Biochemist: The target is a helix-turn-helix transcriptional regulator from Hyphomicrobiales, possibly just one domain of it.

Target sequence: MGKFKTSRGPEKIANLSLRERECLLWVARGKSSWGIGVILGISENTVNFHIKNVMRKLEVTSRTVAAMKAVEFGIIEL

Starting antibody Fv: VH: EVKLVESGGGLVAPGGSLKLSCAASGFTFSDTQMSWVRQTPEKRLEWVAYIAHDDSYTYYPDTVKGRFTISRDNAKNTLYLQMSSLKSEDTAIYYCIRRNSVEAYWGQGTTLTVSS VL: DVLMTQTPLSLPVSLGDQASISCRSSQTQNDNYGIDLLEWYLQKPGQSPKLLIYRATNRYSGVPDRFSGSGSGTDFTLKISRVEAEDLGVYYCFQLEKPPPTFGGGTKLEIK

Predicted complex (target, then binder):
Amino acid sequence: MGKFKTSRGPEKIANLSLRERECLLWVARGKSSWGIGVILGISENTVNFHIKNVMRKLEVTSRTVAAMKAVEFGIIEL
Amino acid sequence: EVKLVESGGGLVAPGGSLKLSCAASGFTFSDTQMSWVRQTPEKRLEWVAYIAHDDSYTYYPDTVKGRFTISRDNAKNTLYLQMSSLKSEDTAIYYCIRRNSVEAYWGQGTTLTVSS
Amino acid sequence: DVLMTQTPLSLPVSLGDQASISCRSSQTQNDNYGIDLLEWYLQKPGQSPKLLIYRATNRYSGVPDRFSGSGSGTDFTLKISRVEAEDLGVYYCFQLEKPPPTFGGGTKLEIK
Repeated sequence: MGKFKTSRGPEKIANLSLRERECLLWVARGKSSWGIGVILGISENTVNFHIKNVMRKLEVTSRTVAAMKAVEFGIIEL
Repeated sequence: EVKLVESGGGLVAPGGSLKLSCAASGFTFSDTQMSWVRQTPEKRLEWVAYIAHDDSYTYYPDTVKGRFTISRDNAKNTLYLQMSSLKSEDTAIYYCIRRNSVEAYWGQGTTLTVSS
Repeated sequence: DVLMTQTPLSLPVSLGDQASISCRSSQTQNDNYGIDLLEWYLQKPGQSPKLLIYRATNRYSGVPDRFSGSGSGTDFTLKISRVEAEDLGVYYCFQLEKPPPTFGGGTKLEIK
């Protein structure tokens, strides 16, 4: 059994790149990395790269948690 | 104007190989993901290959995986489809497709016939 | 793979009629719900397919407003409010939500 680091507040979320925010918006809307790639015109590999960077920056282990935090703190809007 | 011109189709015996080309112009080819779609004699459409703008990612359905290879030469604005171990079921018109999030451009197609 | 089933296979009409074409996706137990990334194409004789509708409901640039797409999830409809001669041909739906992308079997719109 492991313990997870607690995510930090809105300042870390505010440092996301434009592509990272775009990817998170569609994660929050329930799209797969393939679907996000279709929408944004990039490969699912590139989408996964951006989401991995966001998860690292926000110190979370879930793309869903990352996206919901971004919505909660107003970095992206549904 | 976006322009996609396929070539390289022809008649091939079962088990044979053939390489299709697609010459692209009217857009920045190196920024664009590309696909191949085929249309069978029964008019069914089948997506058969995808490639990212920079060759970093390709994807194939199981029907052609291991037999078809999509590639690109960004310096020549050309997309390719290398086909091997061809079967009669591969007989089709092959279309080169440029797609972004809200657009899809198709070439006129090139015909492959696989027959004894 | 997601199977896209179109009905009817053939749709005879008179010019000026309304036409309605259905496209339904297969269901799987392990997938997320629904498809939003759905397109409609028209293929006229001797031509390559042309995009009409993207993301289920959005008309592509230059497509007349007599074409409308509706639906989400598993059931999708293309409607033509007043069929014109230039609308005749084969219509295909195409899903890009789940790889591999797959086409419906086609619906031929033809004169009675």

Structural biologist: Every structure and binding effect we discuss is predicted by computation, not measured.

Biochemist: I number each chain sequentially, with H: for heavy, L: for light and no prefix for the target. Which binds more tightly, the L:L37->I/L:P101->Y candidate or the starting design, our reference?

Structural biologist: The reference is predicted to, by far. There L:L37 rests against G35, V38 and I39, and L:P101 against W34. The candidate has no reliable placement; altered branching or a bulky ring may spoil these fits.

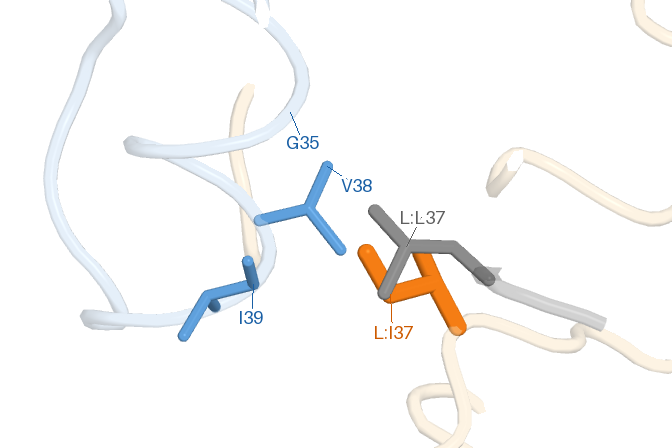
L:L37->I beside G35, V38 and I39, with the old side chain gray, the new one orange and target residues blue. The close-ups each come from a single predicted structure, whose polar contacts are dashed; the text follows the consensus of the predictions, so the two can differ.

Biochemist: True or false: with H:Y50->F/H:S101->R/L:P99->A, the antibody binds less well.

Structural biologist: True, much less well in the prediction. Originally H:Y50 grazes I42 and S43, H:S101 grazes V38 and I39, and L:P99 lies against W34. Arginine might crowd that greasy patch, but without a dependable model I cannot single out one mutation.

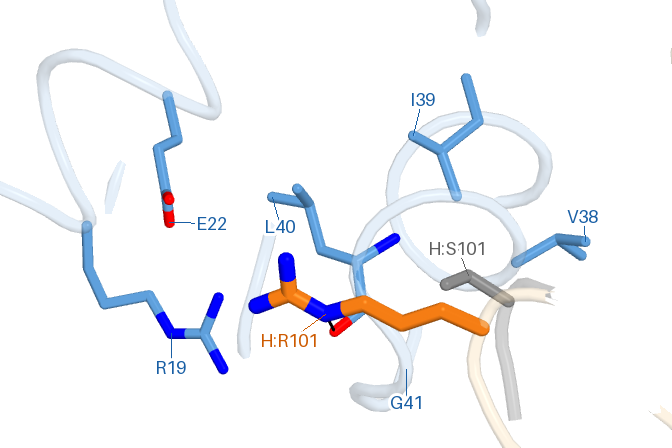
H:S101->R with nearby target residues, including V38, I39, L40 and G41.

Biochemist: Is the interaction likely to be reinforced by H:Y50->L/H:A52->N/L:L96->R?

Structural biologist: Yes, likely reinforced, so this becomes the reference. H:L50 reaches W34, a natural partner for leucine, while H:N52 only brushes S43, as alanine does. L:R96 keeps leucine's backbone hydrogen bond to W34 and contact with V38. Elsewhere, H:Q33 gains contact with I42, and H:S101 hydrogen-bonds to the V38 backbone. The credit belongs to the combination.

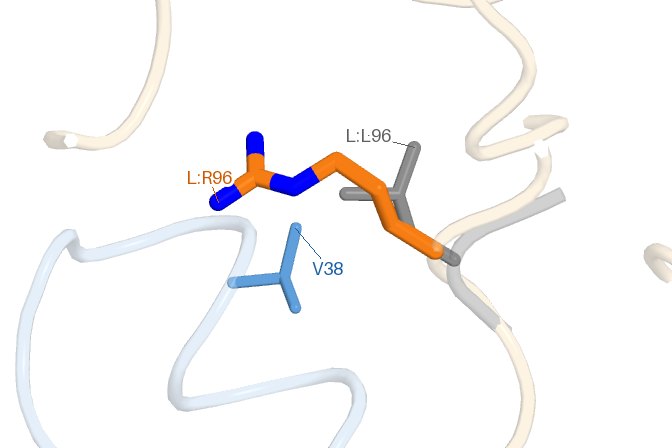
L:L96->R beside V38.

Biochemist: Describe the change in affinity from H:S101->G/L:R96->F/L:P99->E.

Structural biologist: Predicted affinity falls steeply, and the antibody shifts position. Glycine lacks serine's hydroxyl, and the hydrogen bonds to the V38 and I39 backbone disappear. L:F96 touches W34 and V38 without the backbone bond, and L:E99 leaves W34. H:Y57 also loses its bond to E44. New contacts from H:H53 to N45 and H:R99 to W34 apparently cannot compensate.

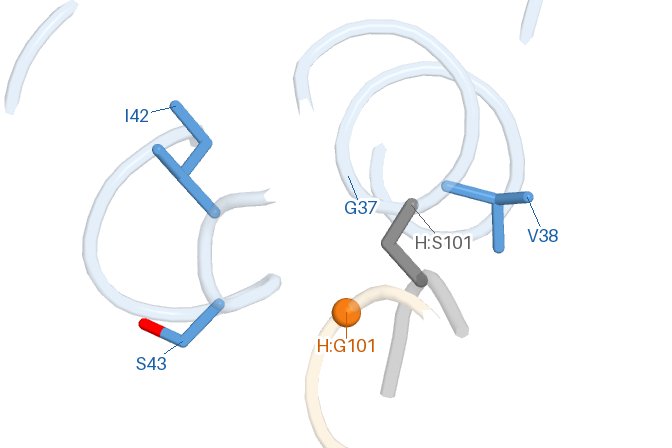
H:S101->G near G37, V38, I42 and S43, with the old binder laid onto the new pose.

Biochemist: Which holds the target more tightly, H:N52->A/L:I35->V/L:R96->L or the reference?

Structural biologist: The reference, according to the prediction. The mutated positions keep their contacts, including those from L:35 to W26 and K31. Yet the H:L50 contact with W34, the H:Q33 contact with I42 and the H:S101 bond to V38 vanish, although H:Q33 gains a bond to the S43 backbone. Two mutations restore starting residues, hinting that H:L50 needs their support, but the valine confounds that reading.

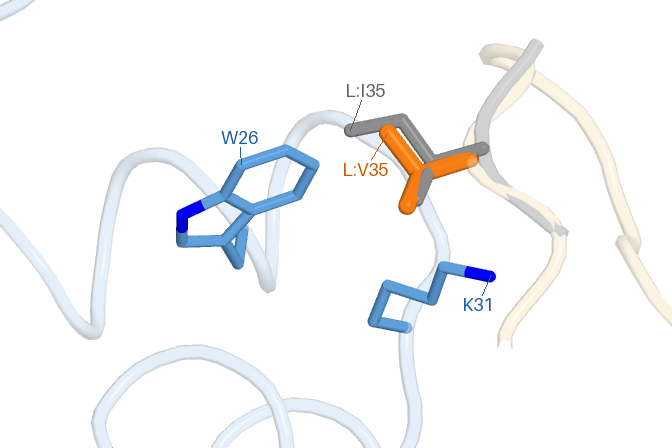
L:I35->V beside W26 and K31.

Biochemist: True or false: H:N100->H/L:N30->L/L:R96->F weakens binding.

Structural biologist: True, it is predicted to be far weaker, with no trustworthy docked arrangement. H:N100 and L:N30 only skim G41 and K31 in the reference, while L:R96 engages W34 and V38. Both candidates with phenylalanine there fare badly, so a rigid ring may fit poorly, though neither isolates it.

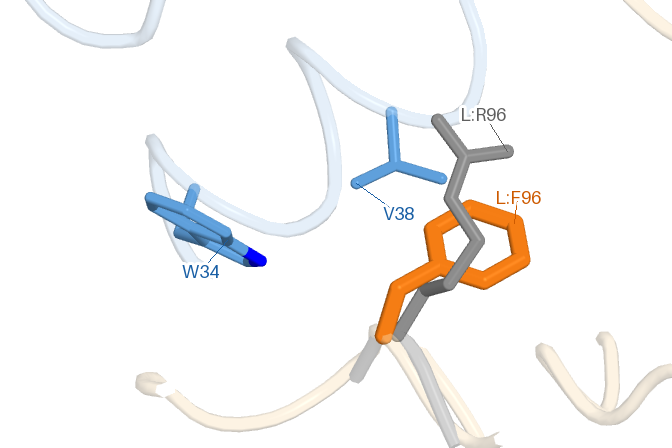
L:R96->F near W34 and V38, with the candidate laid onto the reference's pose.

Biochemist: Is L:R96->K/L:E97->D likely to strengthen the interaction?

Structural biologist: No, it likely undermines it, despite preserving both charges. L:K96 retains arginine's contacts. The shorter L:D97 keeps the salt bridge to K31 but no longer lies against it. H:S101 loses both its hydrogen bonds, and L:R55 loses one to the I39 backbone. Side-chain length and shape seem to matter beyond charge.

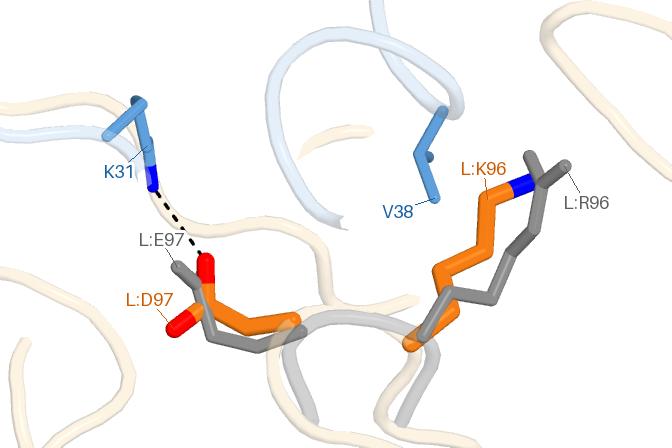
L:R96->K/L:E97->D beside V38 and K31.

Biochemist: What happens to affinity with H:Q33->K/H:Y57->F/L:R55->G?

Structural biologist: Predicted affinity drops sharply, and no convincing complex emerges. All three original residues make hydrogen bonds: H:Q33 to the G41 backbone, H:Y57 to E44 and L:R55 to the I39 backbone. Altering or removing these polar groups together may cost too much, but their shares are unknown.

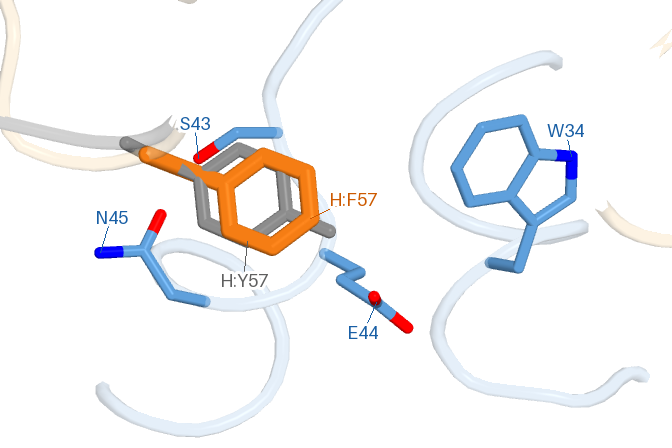
H:Y57->F near W34, S43, E44 and N45, with the candidate laid onto the reference's pose.

Biochemist: Compare L:N30->Y/L:N32->D/L:R55->V with the reference. Which binds better?

Structural biologist: The reference, by a wide predicted margin. L:Y30 loses asparagine's faint contact with K31, and L:D32 merely approaches R29. Valine's side chain cannot replace arginine's hydrogen bond to I39. The H:S101 bonds and the packing of L:E97 on K31 also go, which probably outweighs a new salt bridge from L:D31 to K31.

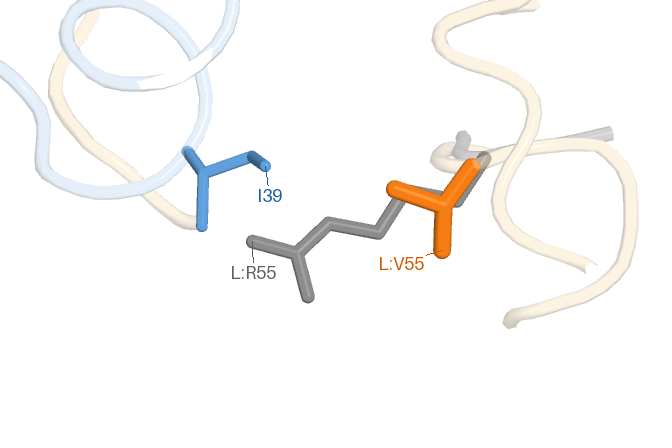
L:R55->V beside I39.

Biochemist: True or false: H:L50->Q/L:R96->H leaves the antibody binding less well.

Structural biologist: True, with a large predicted loss. H:Q50 still meets W34, and L:H96 keeps arginine's contacts, so the local contacts explain little. Farther away, H:N52 settles against S43, but H:Y57 stops packing on E44 and H:S101 loses both bonds. The mutations may subtly change how the antibody sits.

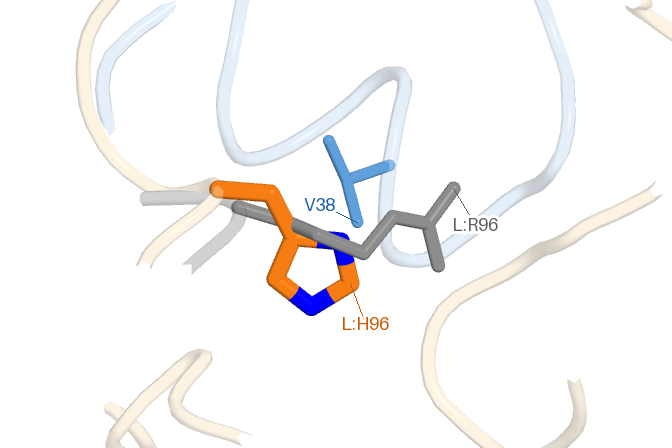
L:R96->H beside V38.

Biochemist: Would L:R96->V/L:P99->E reinforce the interaction?

Structural biologist: No, it is likely badly undermined, and the model finds no settled binding position. Both original residues engage W34, and L:R96 also touches V38. Glutamate plausibly substitutes poorly for a rigid, nonpolar proline against tryptophan, although the valine may contribute.

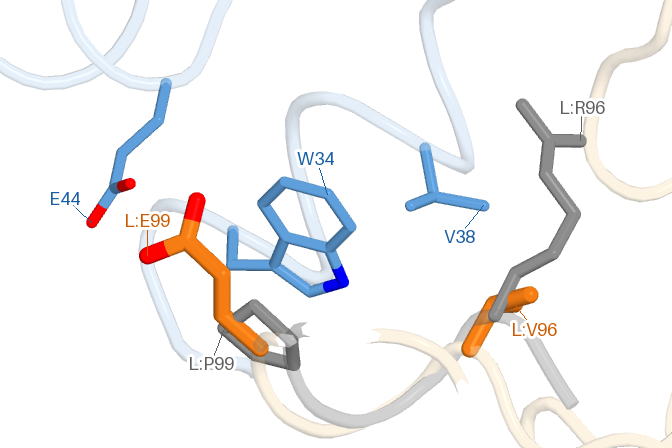
L:R96->V/L:P99->E with W34, V38 and E44.

Biochemist: How does affinity respond to H:Q33->H/H:Y59->W/H:S101->F?

Structural biologist: Predicted affinity plunges, and the placement becomes uncertain. In the reference, H:Q33 contacts G41 and I42, H:Y59 leans on W34, and H:S101 bonds to the V38 and I39 backbone. The replacements may be too bulky, and phenylalanine has no hydroxyl to offer.

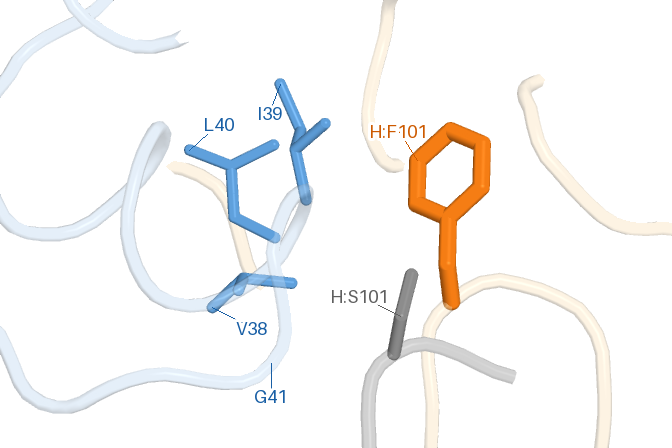
H:S101->F beside V38, I39, L40 and G41.

Biochemist: Which binds more tightly, L:R96->L/L:E97->D or the reference?

Structural biologist: The reference is predicted to, by a long way. L:L96 keeps the W34 and V38 contacts, while L:D97 again retains only the salt bridge. H:S101 gains packing on I39 but loses its bond to V38. This differs from the lysine candidate only at L:96 and fares worse, suggesting a preference for a long, positive side chain that the contacts do not explain.

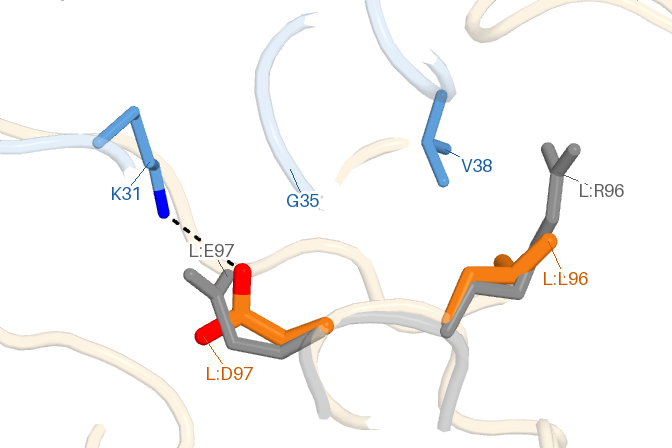
L:R96->L/L:E97->D near K31, G35 and V38.

Biochemist: True or false: L:N32->S/L:R96->V reduces binding.

Structural biologist: True, predicted binding is weaker. Neither residue at L:32 touches the target steadily, and L:V96 preserves arginine's contacts. H:S101 trades its side-chain bonds for packing and a backbone-to-backbone bond with V38, while H:Q33 leaves I42. The loss is milder than when this valine accompanies L:P99->E, which suggests the proline matters.

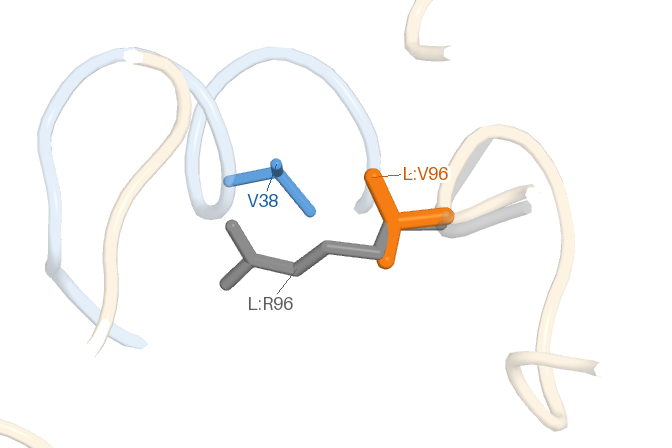
L:R96->V beside V38.

Biochemist: Is the interaction likely to be strengthened by H:Y57->S/L:N32->T?

Structural biologist: Yes, likely strengthened, and this becomes the reference. Tyrosine covers S43, E44 and N45 and hydrogen-bonds to E44, whereas serine just skims S43 and N45. H:Q33 also leaves I42. However, H:N52 now nestles against S43, and H:D54 packs on I42 and bonds to the S43 backbone. Removing the ring may let this CDR-H2 loop approach more closely. L:T32 makes no steady contact, though it could help indirectly.

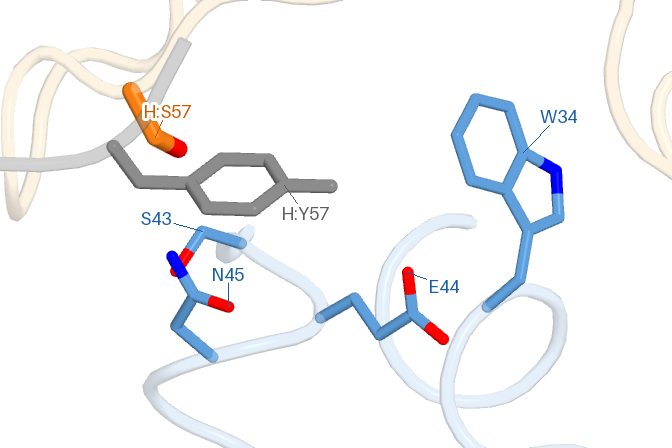
H:Y57->S near W34, S43, E44 and N45.

Biochemist: Describe the change in affinity from H:N52->S/L:E97->N.

Structural biologist: Predicted affinity falls heavily, leaving no credible pose. Serine offers less surface than H:N52 presents to S43, and neutral asparagine cannot form glutamate's salt bridge with K31. Either loss could be responsible.

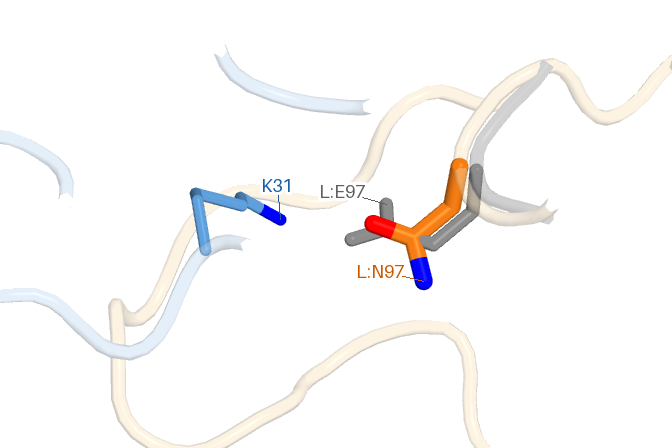
L:E97->N near K31, with the candidate laid onto the reference's pose.

Biochemist: Which design comes out best overall?

Structural biologist: The one carrying H:Y50->L/H:A52->N/H:Y57->S/L:N32->T/L:L96->R. It is predicted to bind far better than the start, with a confidently modelled interface.

Final sequence: VH: EVKLVESGGGLVAPGGSLKLSCAASGFTFSDTQMSWVRQTPEKRLEWVALINHDDSSTYYPDTVKGRFTISRDNAKNTLYLQMSSLKSEDTAIYYCIRRNSVEAYWGQGTTLTVSS VL: DVLMTQTPLSLPVSLGDQASISCRSSQTQNDTYGIDLLEWYLQKPGQSPKLLIYRATNRYSGVPDRFSGSGSGTDFTLKISRVEAEDLGVYYCFQREKPPPTFGGGTKLEIK

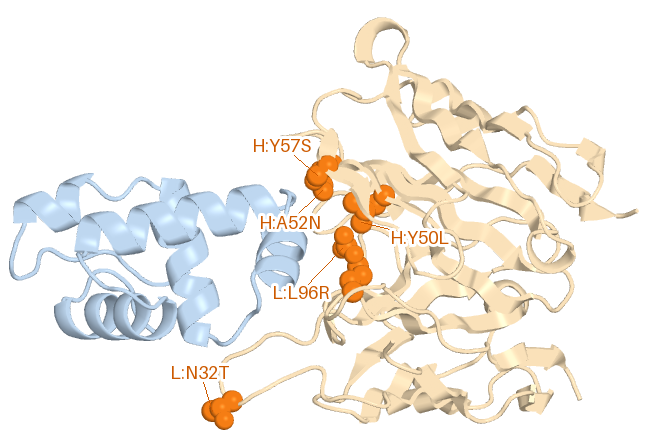
The whole final complex, with the target pale blue, the binder pale orange and side chains that differ from the start as orange spheres.

Biochemist: What does this target want from a binder?

Structural biologist: The predictions favor nonpolar and aromatic surfaces around its helical face. H:L50, H:Y59, L:P99 and L:P101 surround W34, L:L37 covers G35, V38 and I39, and L:I35 meets W26. L:96 bonds to W34 through its backbone, with arginine the favored side chain against V38. K31 suits an acid with glutamate's reach at L:97.

Along G41 to T46, they favor polar partners: H:H53 bonds to the G41 backbone, H:D54 to S43 and T46, and H:D55 to S43 and N45, with H:N52 against S43 and a small serine at H:57.

They argue against rings at L:96, replacing the prolines beside W34, shortening or neutralizing L:E97, and replacing H:S101 or L:R55, although those last two are not prominent contacts in the final model. Since the mutations come in groups, each warning is an inference.